# Editing a minibinder against an RES domain-containing protein

The target is an RES domain-containing protein from Alphaproteobacteria.

Target sequence: MSTINWYGQSGRHFLCELYELAWTEFNPVSAVYILSRVSTLLPNGGSQHTALYVGETESLVDRLNSGTVNHDGLKRALKAGATHVGIYRIDDPVQRVAIETDLRHSLDPICNRQSVPTLLGDLLTKA

Starting binder, 63 residues: MKTTYTVLEAKKEDGIVSMNARDEKTGQVFQFEFPEKELKEVGLDEDSPAFAIDENGEVVKPN

The two are predicted to dock like this:
């Protein structure tokens, strides 16, 4: 089992289980999840993970396997090159939301930004 | 040119050093994994406060 540490704004670190998105079917467990892109650093064999989306759910399978058509953050992350997800299991919903917020604030993932409709594109096209 | 990172936290496990590090120019935090051997070859370890990635993708000292 692979793991990854993600660092929160509070200074806490969270040891996550790391899975590839393409072939993983998740269990119906509650968790914070971090979608990431991986780059290999040549030639040292090192790697860099870029967090693309942080979310939380009562059920990973419902969020990441069954409900993907309705998950805009996942769609954006996949388009941005997400290949992996880090899973931090936590059953308490208050703590789960707090941890998700802590991680989102430090990682500043580009796919968590609520889509402003293509406002700039609209201005350039309509103006 | 190389990108310099400030190390926020590092751990060594099973010969791999995992680092959460902030890009000094952008402030964005990333997670890196390096074989310990590769870090030692350039004079770095899990206690190093900073590192850089050069234009070839190699981990190097920041200065």
């Amino acid at each position: 089992m692979s793991t990854i540490n993600w660092y929160g704004q509070s200074g806490r670190h969270f040891l996550c289980e790391l899975y590839e998105l393409a072939w993983t079917e998740f269990n119906p467990v509650s968790a914070v999840y971090i979608l990431s892109r991986v780059s290999t650093l040549l030639p040292n064999g090192g790697s860099q993970h870029t967090a693309l989306y942080v979310g939380e759910t009562e059920s990973l399978v419902d969020r990441l396997n069954s409900g993907t058509v309705n998950h805009d953050g996942l769609k954006r992350a996949l388009k941005a090159g997400a290949t992996h997800v880090g899973i931090y299991r936590i059953d308490d919903p208050v703590q789960r939301v707090a941890i998700e917020t802590d991680l989102r604030h430090s990682l500043d993932p580009i796919c968590n930004r609520q889509s402003v409709p293509t406002l700039l594109g609209d201005l350039l096209t309509k103006a | 040119m190389k990108t310099t990172y400030t190390v926020l936290e590092a751990k060594k496990e099973d010969g791999i050093v995992s680092m959460n590090a902030r890009d000094e120019k952008t402030g964005q935090v990333f997670q890196f994994e390096f074989p310990e051997k590769e870090l030692k070859e350039v004079g770095l370890d899990e206690d190093s406060p900073a590192f850089a990635i050069d234009e070839n993708g190699e981990v190097v000292k920041p200065n």

All structures and binding effects here are computed estimates, not measurements.

## The binder's first and third strands

Trial 1. The starting binder, the first parent, has no reliably modelled position on the target, so its contacts are unknown. Is changing its lysine 11 to tyrosine, in strand 1, tolerated without predicted loss of affinity?

Result: Yes, predicted affinity is about unchanged, and placement stays uncertain. The parent is kept, as it is whenever a variant fails to improve on it.

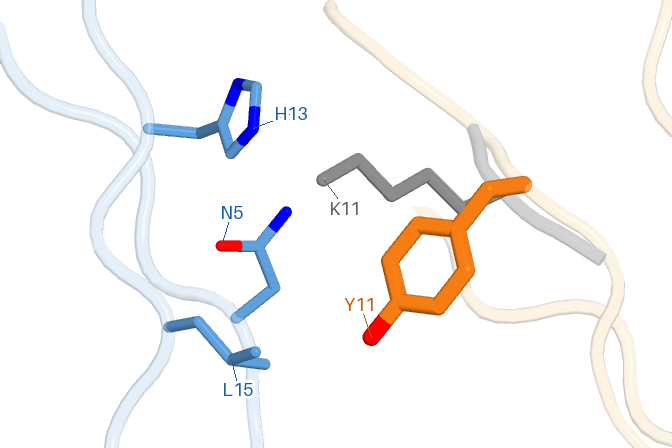
Lysine 11 to tyrosine, with the old side chain gray, the new one orange, and target Asn5, His13 and Leu15 blue. The close-ups each come from a single predicted structure, whose polar contacts are dashed; the discussion ignores those that don't recur across predictions.

Trial 2. Is phenylalanine 30 to valine, in strand 3, predicted to improve on the parent?

Result: No, it is a step backward. Placement remains unresolved, though losing the ring may cost useful nonpolar surface.

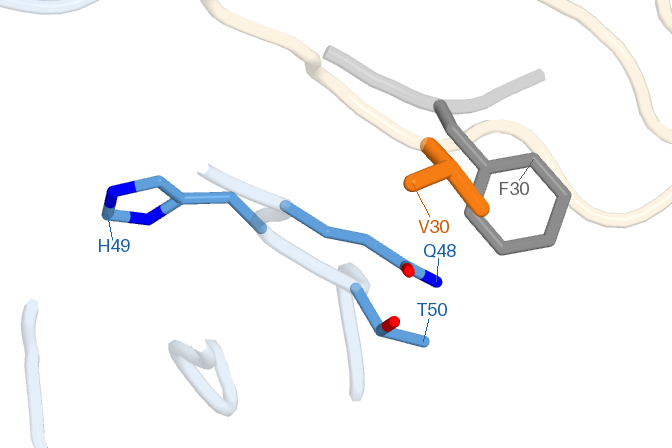
Phenylalanine 30 to valine, with target Gln48, His49 and Thr50.

Trial 3. Would glutamate 33 to lysine, a charge reversal in strand 3, disrupt predicted binding?

Result: Yes, predicted binding worsens. No dependable contacts explain why.

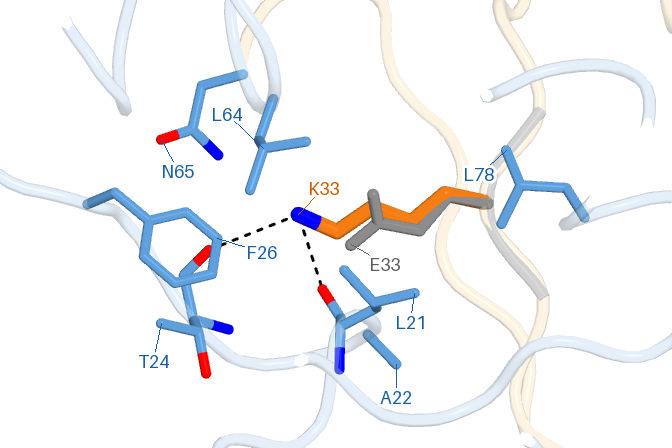
Glutamate 33 to lysine, the old binder laid onto the new pose, with target Leu21, Phe26 and Leu64.

Trial 4. Is the binder expected to bind better with lysine 11 to serine?

Result: No, about the same, and still without a settled position. Neither a large nor a small replacement matters much here.

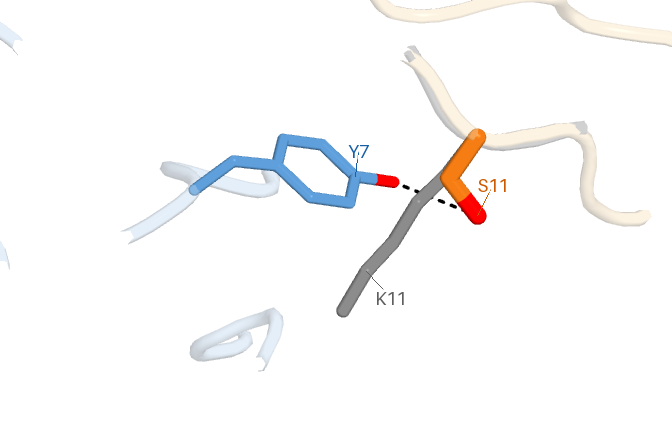
Lysine 11 to serine, the old binder laid onto the new pose, with target Tyr7.

Trial 5. With phenylalanine 32 to methionine, in strand 3, is predicted binding stronger or weaker?

Result: Weaker. Placement is still unclear, but a flexible chain may substitute poorly for a flat ring.

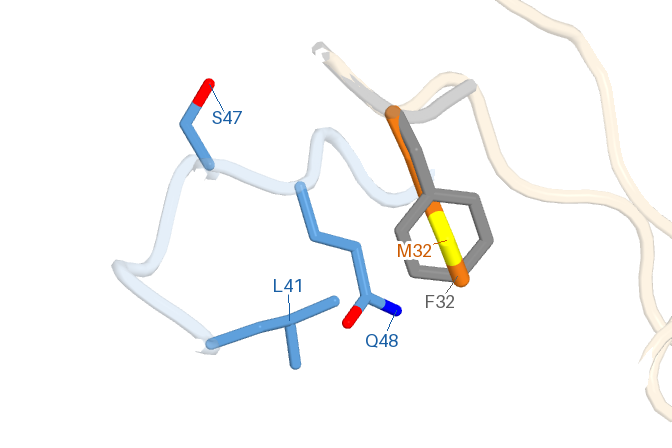
Phenylalanine 32 to methionine, with target Leu41, Ser47 and Gln48.

Trial 6. If we change leucine 8 to tyrosine in strand 1 and glutamine 28 to glutamate in strand 3, do we lose predicted affinity?

Result: Yes, it falls. The variant has no trustworthy contacts, and this trial cannot separate the edits.

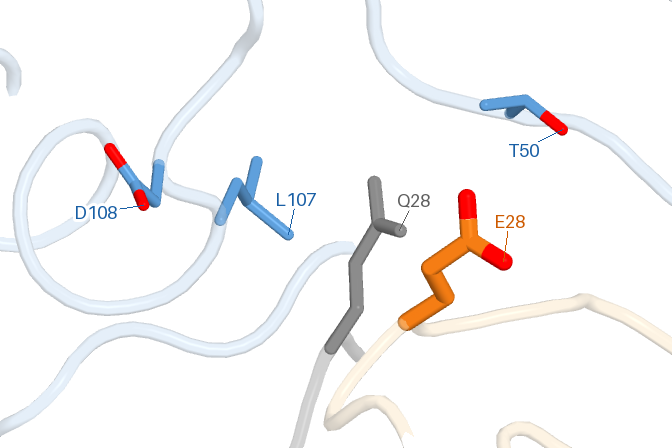
Glutamine 28 to glutamate, with target Thr50, Leu107 and Asp108.

Trial 7. Is phenylalanine 32 to tyrosine tolerated without predicted loss of affinity?

Result: Yes, predicted affinity is about unchanged. The variant does settle into place, with Tyr32 against target Leu41 and Gln48 and hydrogen-bonded to the latter. Keeping the ring may be why it fares better than methionine, but the edit is not carried forward.

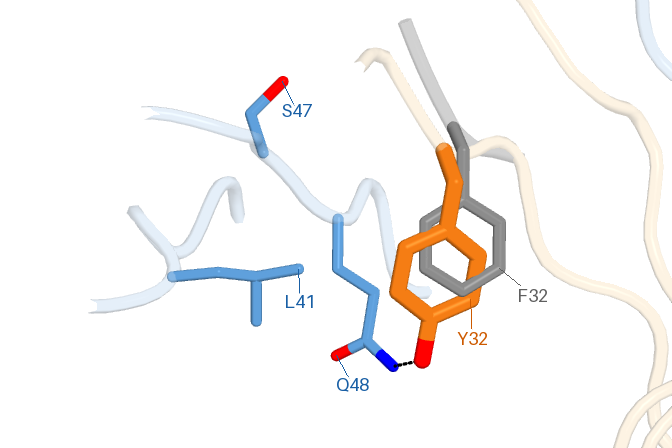
Phenylalanine 32 to tyrosine, with target Leu41, Ser47 and Gln48.

Trial 8. Is leucine 8 to tyrosine, on its own, a predicted improvement?

Result: No, a step backward, with placement unresolved. This edit could therefore account for some of the loss in trial 6.

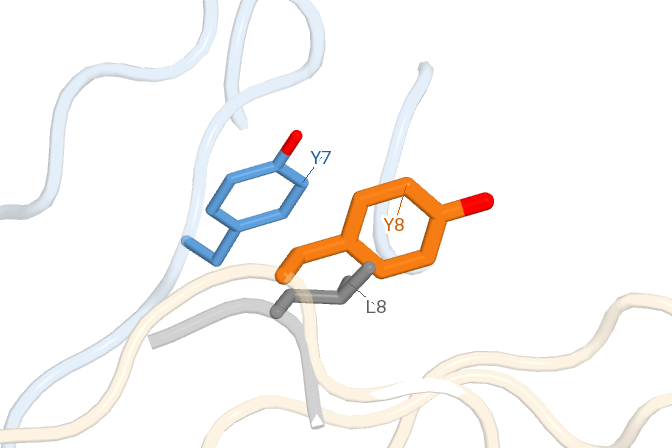
Leucine 8 to tyrosine, with target Tyr7.

## Along strand 3 and across the sheet

Trial 9. The parent's Gln28 has no established contacts. Would glutamine 28 to valine disrupt predicted binding?

Result: No, it enhances predicted binding, and this variant becomes the parent. The binder takes a defined position, with Val28 against target Leu107 and Asp108. Valine favors strand structure and offers nonpolar surface to the leucine, and either could help.

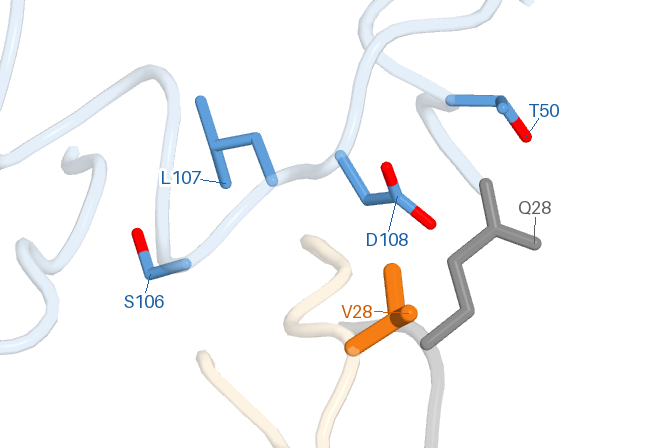
Glutamine 28 to valine, with target Thr50, Ser106, Leu107 and Asp108.

Trial 10. Binder Phe30 rests against target Gln48 and Thr50, and binder Pro35 against target Gly45. Is predicted binding better with phenylalanine 30 to methionine plus proline 35 to glutamate?

Result: No, far worse, and the binder loses its defined position. Removing a ring and a rigid proline may loosen the strand, though neither edit can be blamed alone.

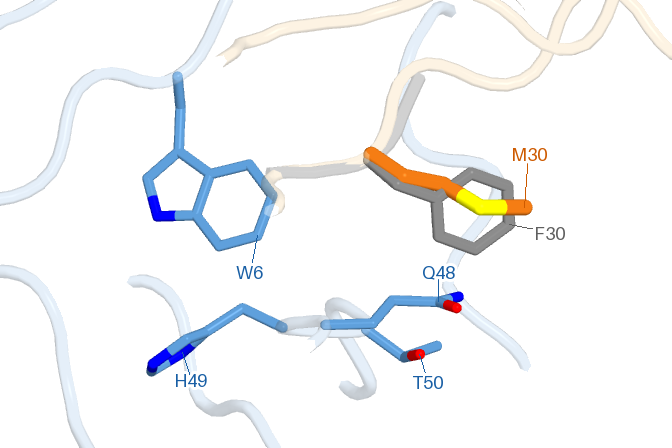
Phenylalanine 30 to methionine, the variant laid onto the earlier design's pose, with target Trp6, Gln48, His49 and Thr50.

Trial 11. Binder Glu33 pairs with target Ser47 through a backbone hydrogen bond. With glutamate 33 to tyrosine, is predicted binding stronger or weaker?

Result: Weaker. Tyr33 keeps the bond and adds contact with target His49, so the contacts do not explain the loss. Since lysine also fared worse, the negative charge may matter.

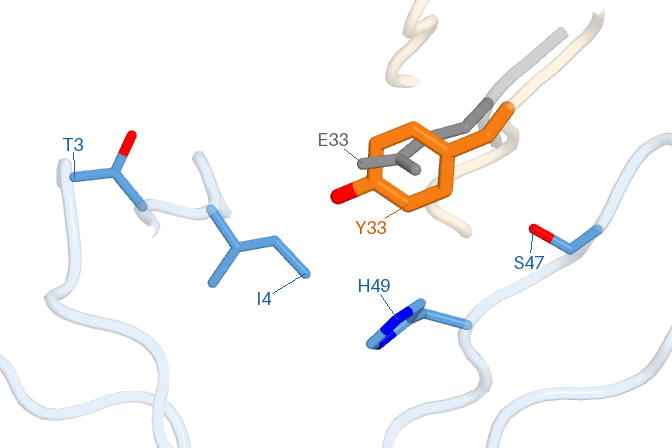
Glutamate 33 to tyrosine, with target Thr3, Ile4, Ser47 and His49.

Trial 12. Binder Gln31 touches target Ile4 and Trp6 and shares a backbone hydrogen bond with target His49. If we change glutamine 31 to arginine, do we lose predicted affinity?

Result: Yes, it falls. Arg31 keeps those interactions and also leans on His49, but a flexible, charged side chain may suit this largely nonpolar patch poorly.

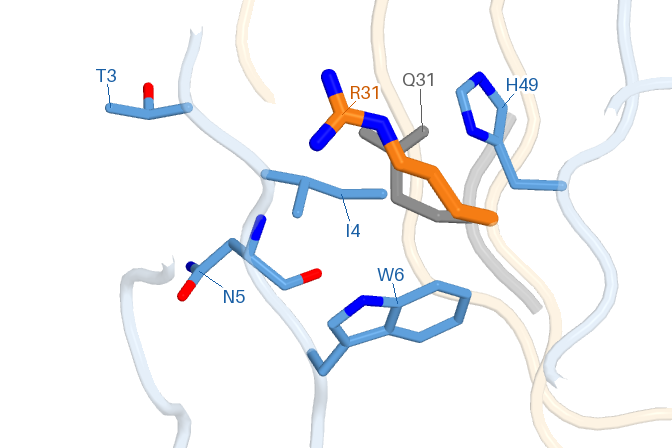
Glutamine 31 to arginine, with target Ile4, Trp6 and His49.

Trial 13. Binder Gln31 meets target Ile4, Trp6 and His49, while binder Pro35 meets target Gly45. Is glutamine 31 to arginine plus proline 35 to tyrosine tolerated without predicted loss of affinity?

Result: No, predicted affinity drops sharply and placement becomes uncertain. Arginine alone costs less, which suggests that replacing the proline adds to the damage.

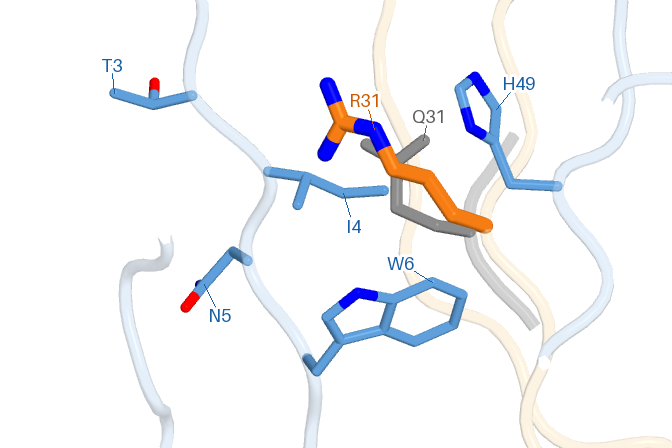
Glutamine 31 to arginine in the double variant, with target Ile4, Trp6 and His49.

Trial 14. Binder Leu8 lies against target Tyr7. Is leucine 8 to threonine predicted to improve on the parent?

Result: No, it is a large step backward, and the binder no longer docks reliably. Threonine is smaller and more polar, while the bulkier tyrosine also fared worse, so leucine's size and nonpolar character probably both count.

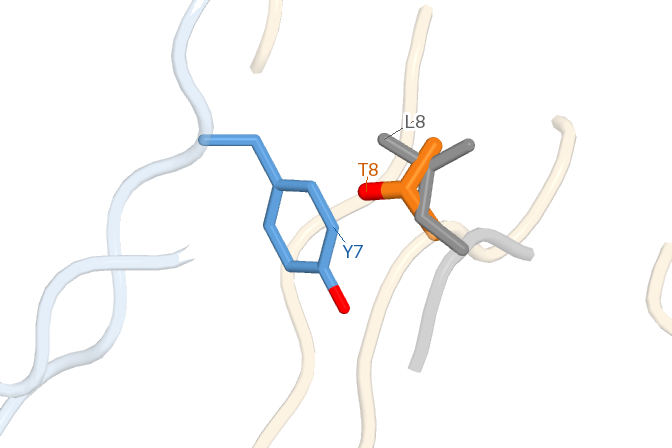
Leucine 8 to threonine, with target Tyr7.

## The helix and the surrounding strands

Trial 15. Binder Glu9 hydrogen-bonds to target Asn5 and Tyr7 and rests on the latter. Glu38, in the binder's first helix, only grazes target Asn44. Would glutamate 9 to serine plus glutamate 38 to tyrosine disrupt predicted binding?

Result: No, predicted binding improves, and both edits enter the parent. Ser9 gives up the hydrogen bonds and just brushes target Asn5 and His13, while Tyr38 lies against target Asn44 and hydrogen-bonds to it. Better contact with that loop or reduced negative charge could help, but neither edit is isolated.

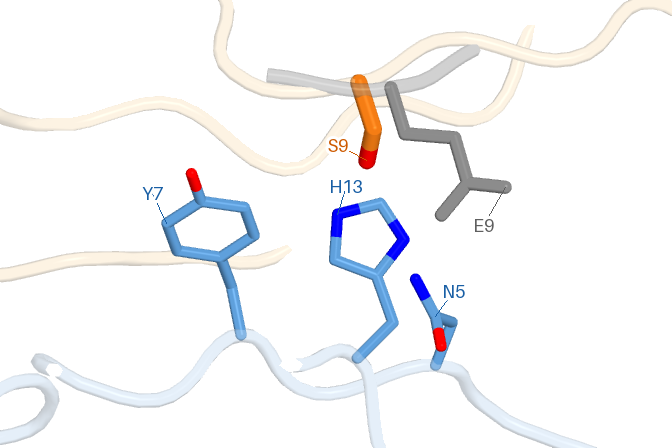
Glutamate 9 to serine, with target Asn5, Tyr7 and His13.

Trial 16. Binder Ala52, in strand 4, has no consistent target contact. Is the binder expected to bind better with alanine 52 to aspartate?

Result: No, about the same, probably because Asp52 also stays clear of the target. Elsewhere, binder Tyr38 gains contact with target Gly45, and binder Glu58 shifts from target Pro43 to Leu42. The edit is not kept.

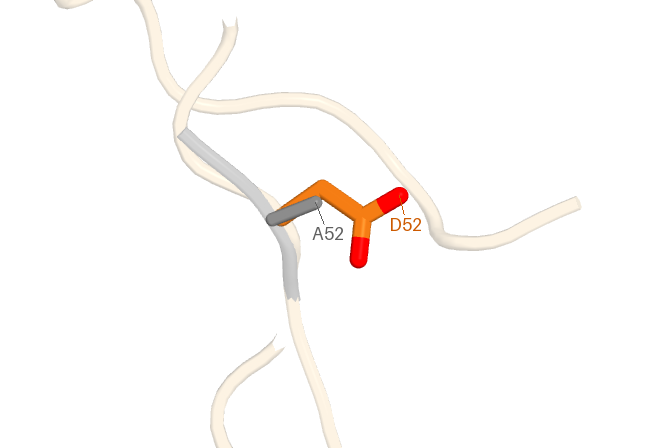
Alanine 52 to aspartate, with no target residue close enough to draw.

Trial 17. Binder Gln31 still touches target Ile4 and Trp6 and pairs with the backbone of His49. With glutamine 31 to tyrosine, is predicted binding stronger or weaker?

Result: Much stronger, and this variant becomes the parent. Tyr31 keeps the backbone bond and contacts target Ile4, Asn5, Trp6 and His49. Arginine also reached His49, so the likely advantage is a flat, uncharged ring among nonpolar and aromatic neighbors.

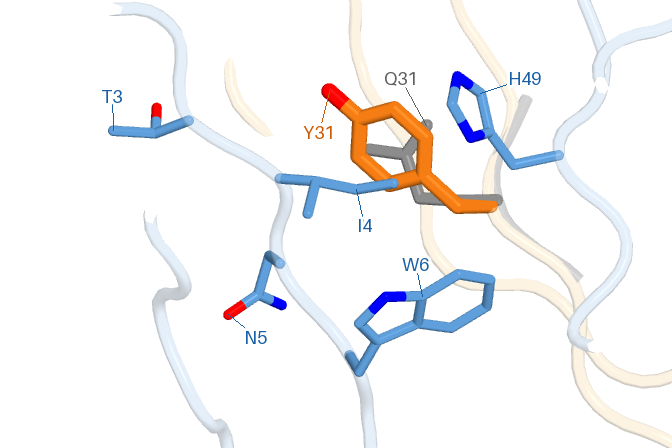
Glutamine 31 to tyrosine, with target Ile4, Asn5, Trp6 and His49.

Trial 18. In the current parent, Tyr38 rests on target Pro43. If we change tyrosine 38 to histidine, do we lose predicted affinity?

Result: No, it holds about level, and the parent stays. His38 instead touches and hydrogen-bonds to target Asn44, suggesting that this loop accepts either polar ring.

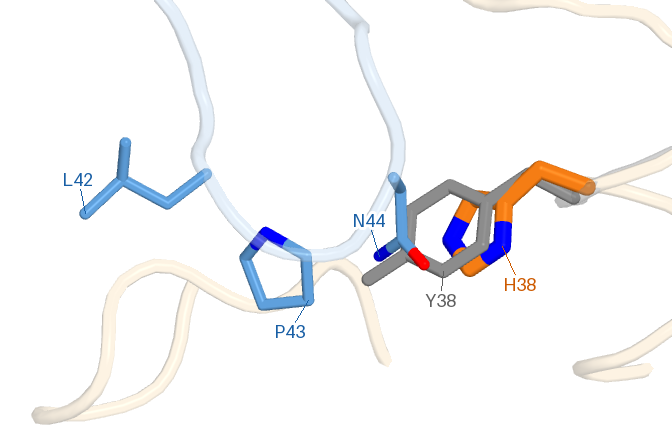
Tyrosine 38 to histidine, with target Leu42, Pro43 and Asn44.

## The whole interface

The best design comes from trial 17 and is predicted to bind far better than the start, with a confidently modelled interface. It carries glutamate 9 to serine, glutamine 28 to valine, glutamine 31 to tyrosine and glutamate 38 to tyrosine.

Final binder: MKTTYTVLSAKKEDGIVSMNARDEKTGVVFYFEFPEKYLKEVGLDEDSPAFAIDENGEVVKPN

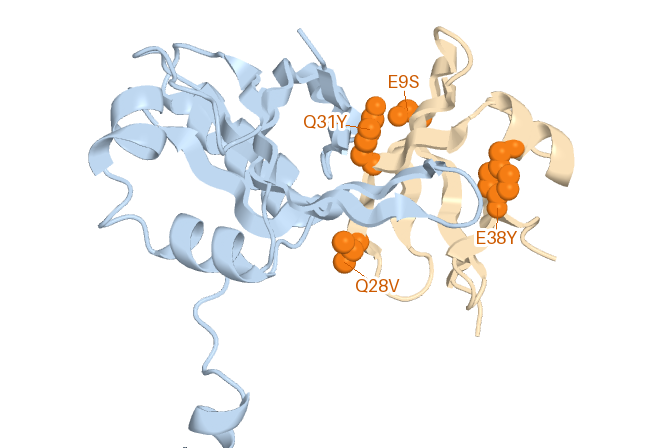
The final complex, target pale blue and binder pale orange, with side chains that differ from the start as orange spheres.

The predictions favor a binder whose third strand pairs with the target's backbone: binder Val29 with Ser106, Tyr31 with His49, and Glu33 with Ser47. Along this strand, they favor an uncharged aromatic at 31 against the target's Ile4–Trp6 patch and a compact nonpolar residue at 28 near target Leu107 and Asp108. Rings appear to suit position 30, on target Gln48 and Thr50, and position 32, on target Leu41 and Gln48.

Around that core, they favor leucine at 8 against target Tyr7, and accept tyrosine or histidine at 38 beside the target's Pro43–Asn44 loop. Binder Asn20 hydrogen-bonds to target Asn5, and binder Phe34 and Glu58 touch target Leu41 and Pro43 respectively, though none of these was varied.

The predictions disfavor arginine at 31, lysine or tyrosine at 33, threonine or tyrosine at 8, and the nonaromatic replacements tried at 30 and 32. Pro35 is probably worth keeping, although it was only replaced alongside other edits. Extra contact alone does not ensure better predicted binding; the side chain's chemistry also has to suit its neighbors.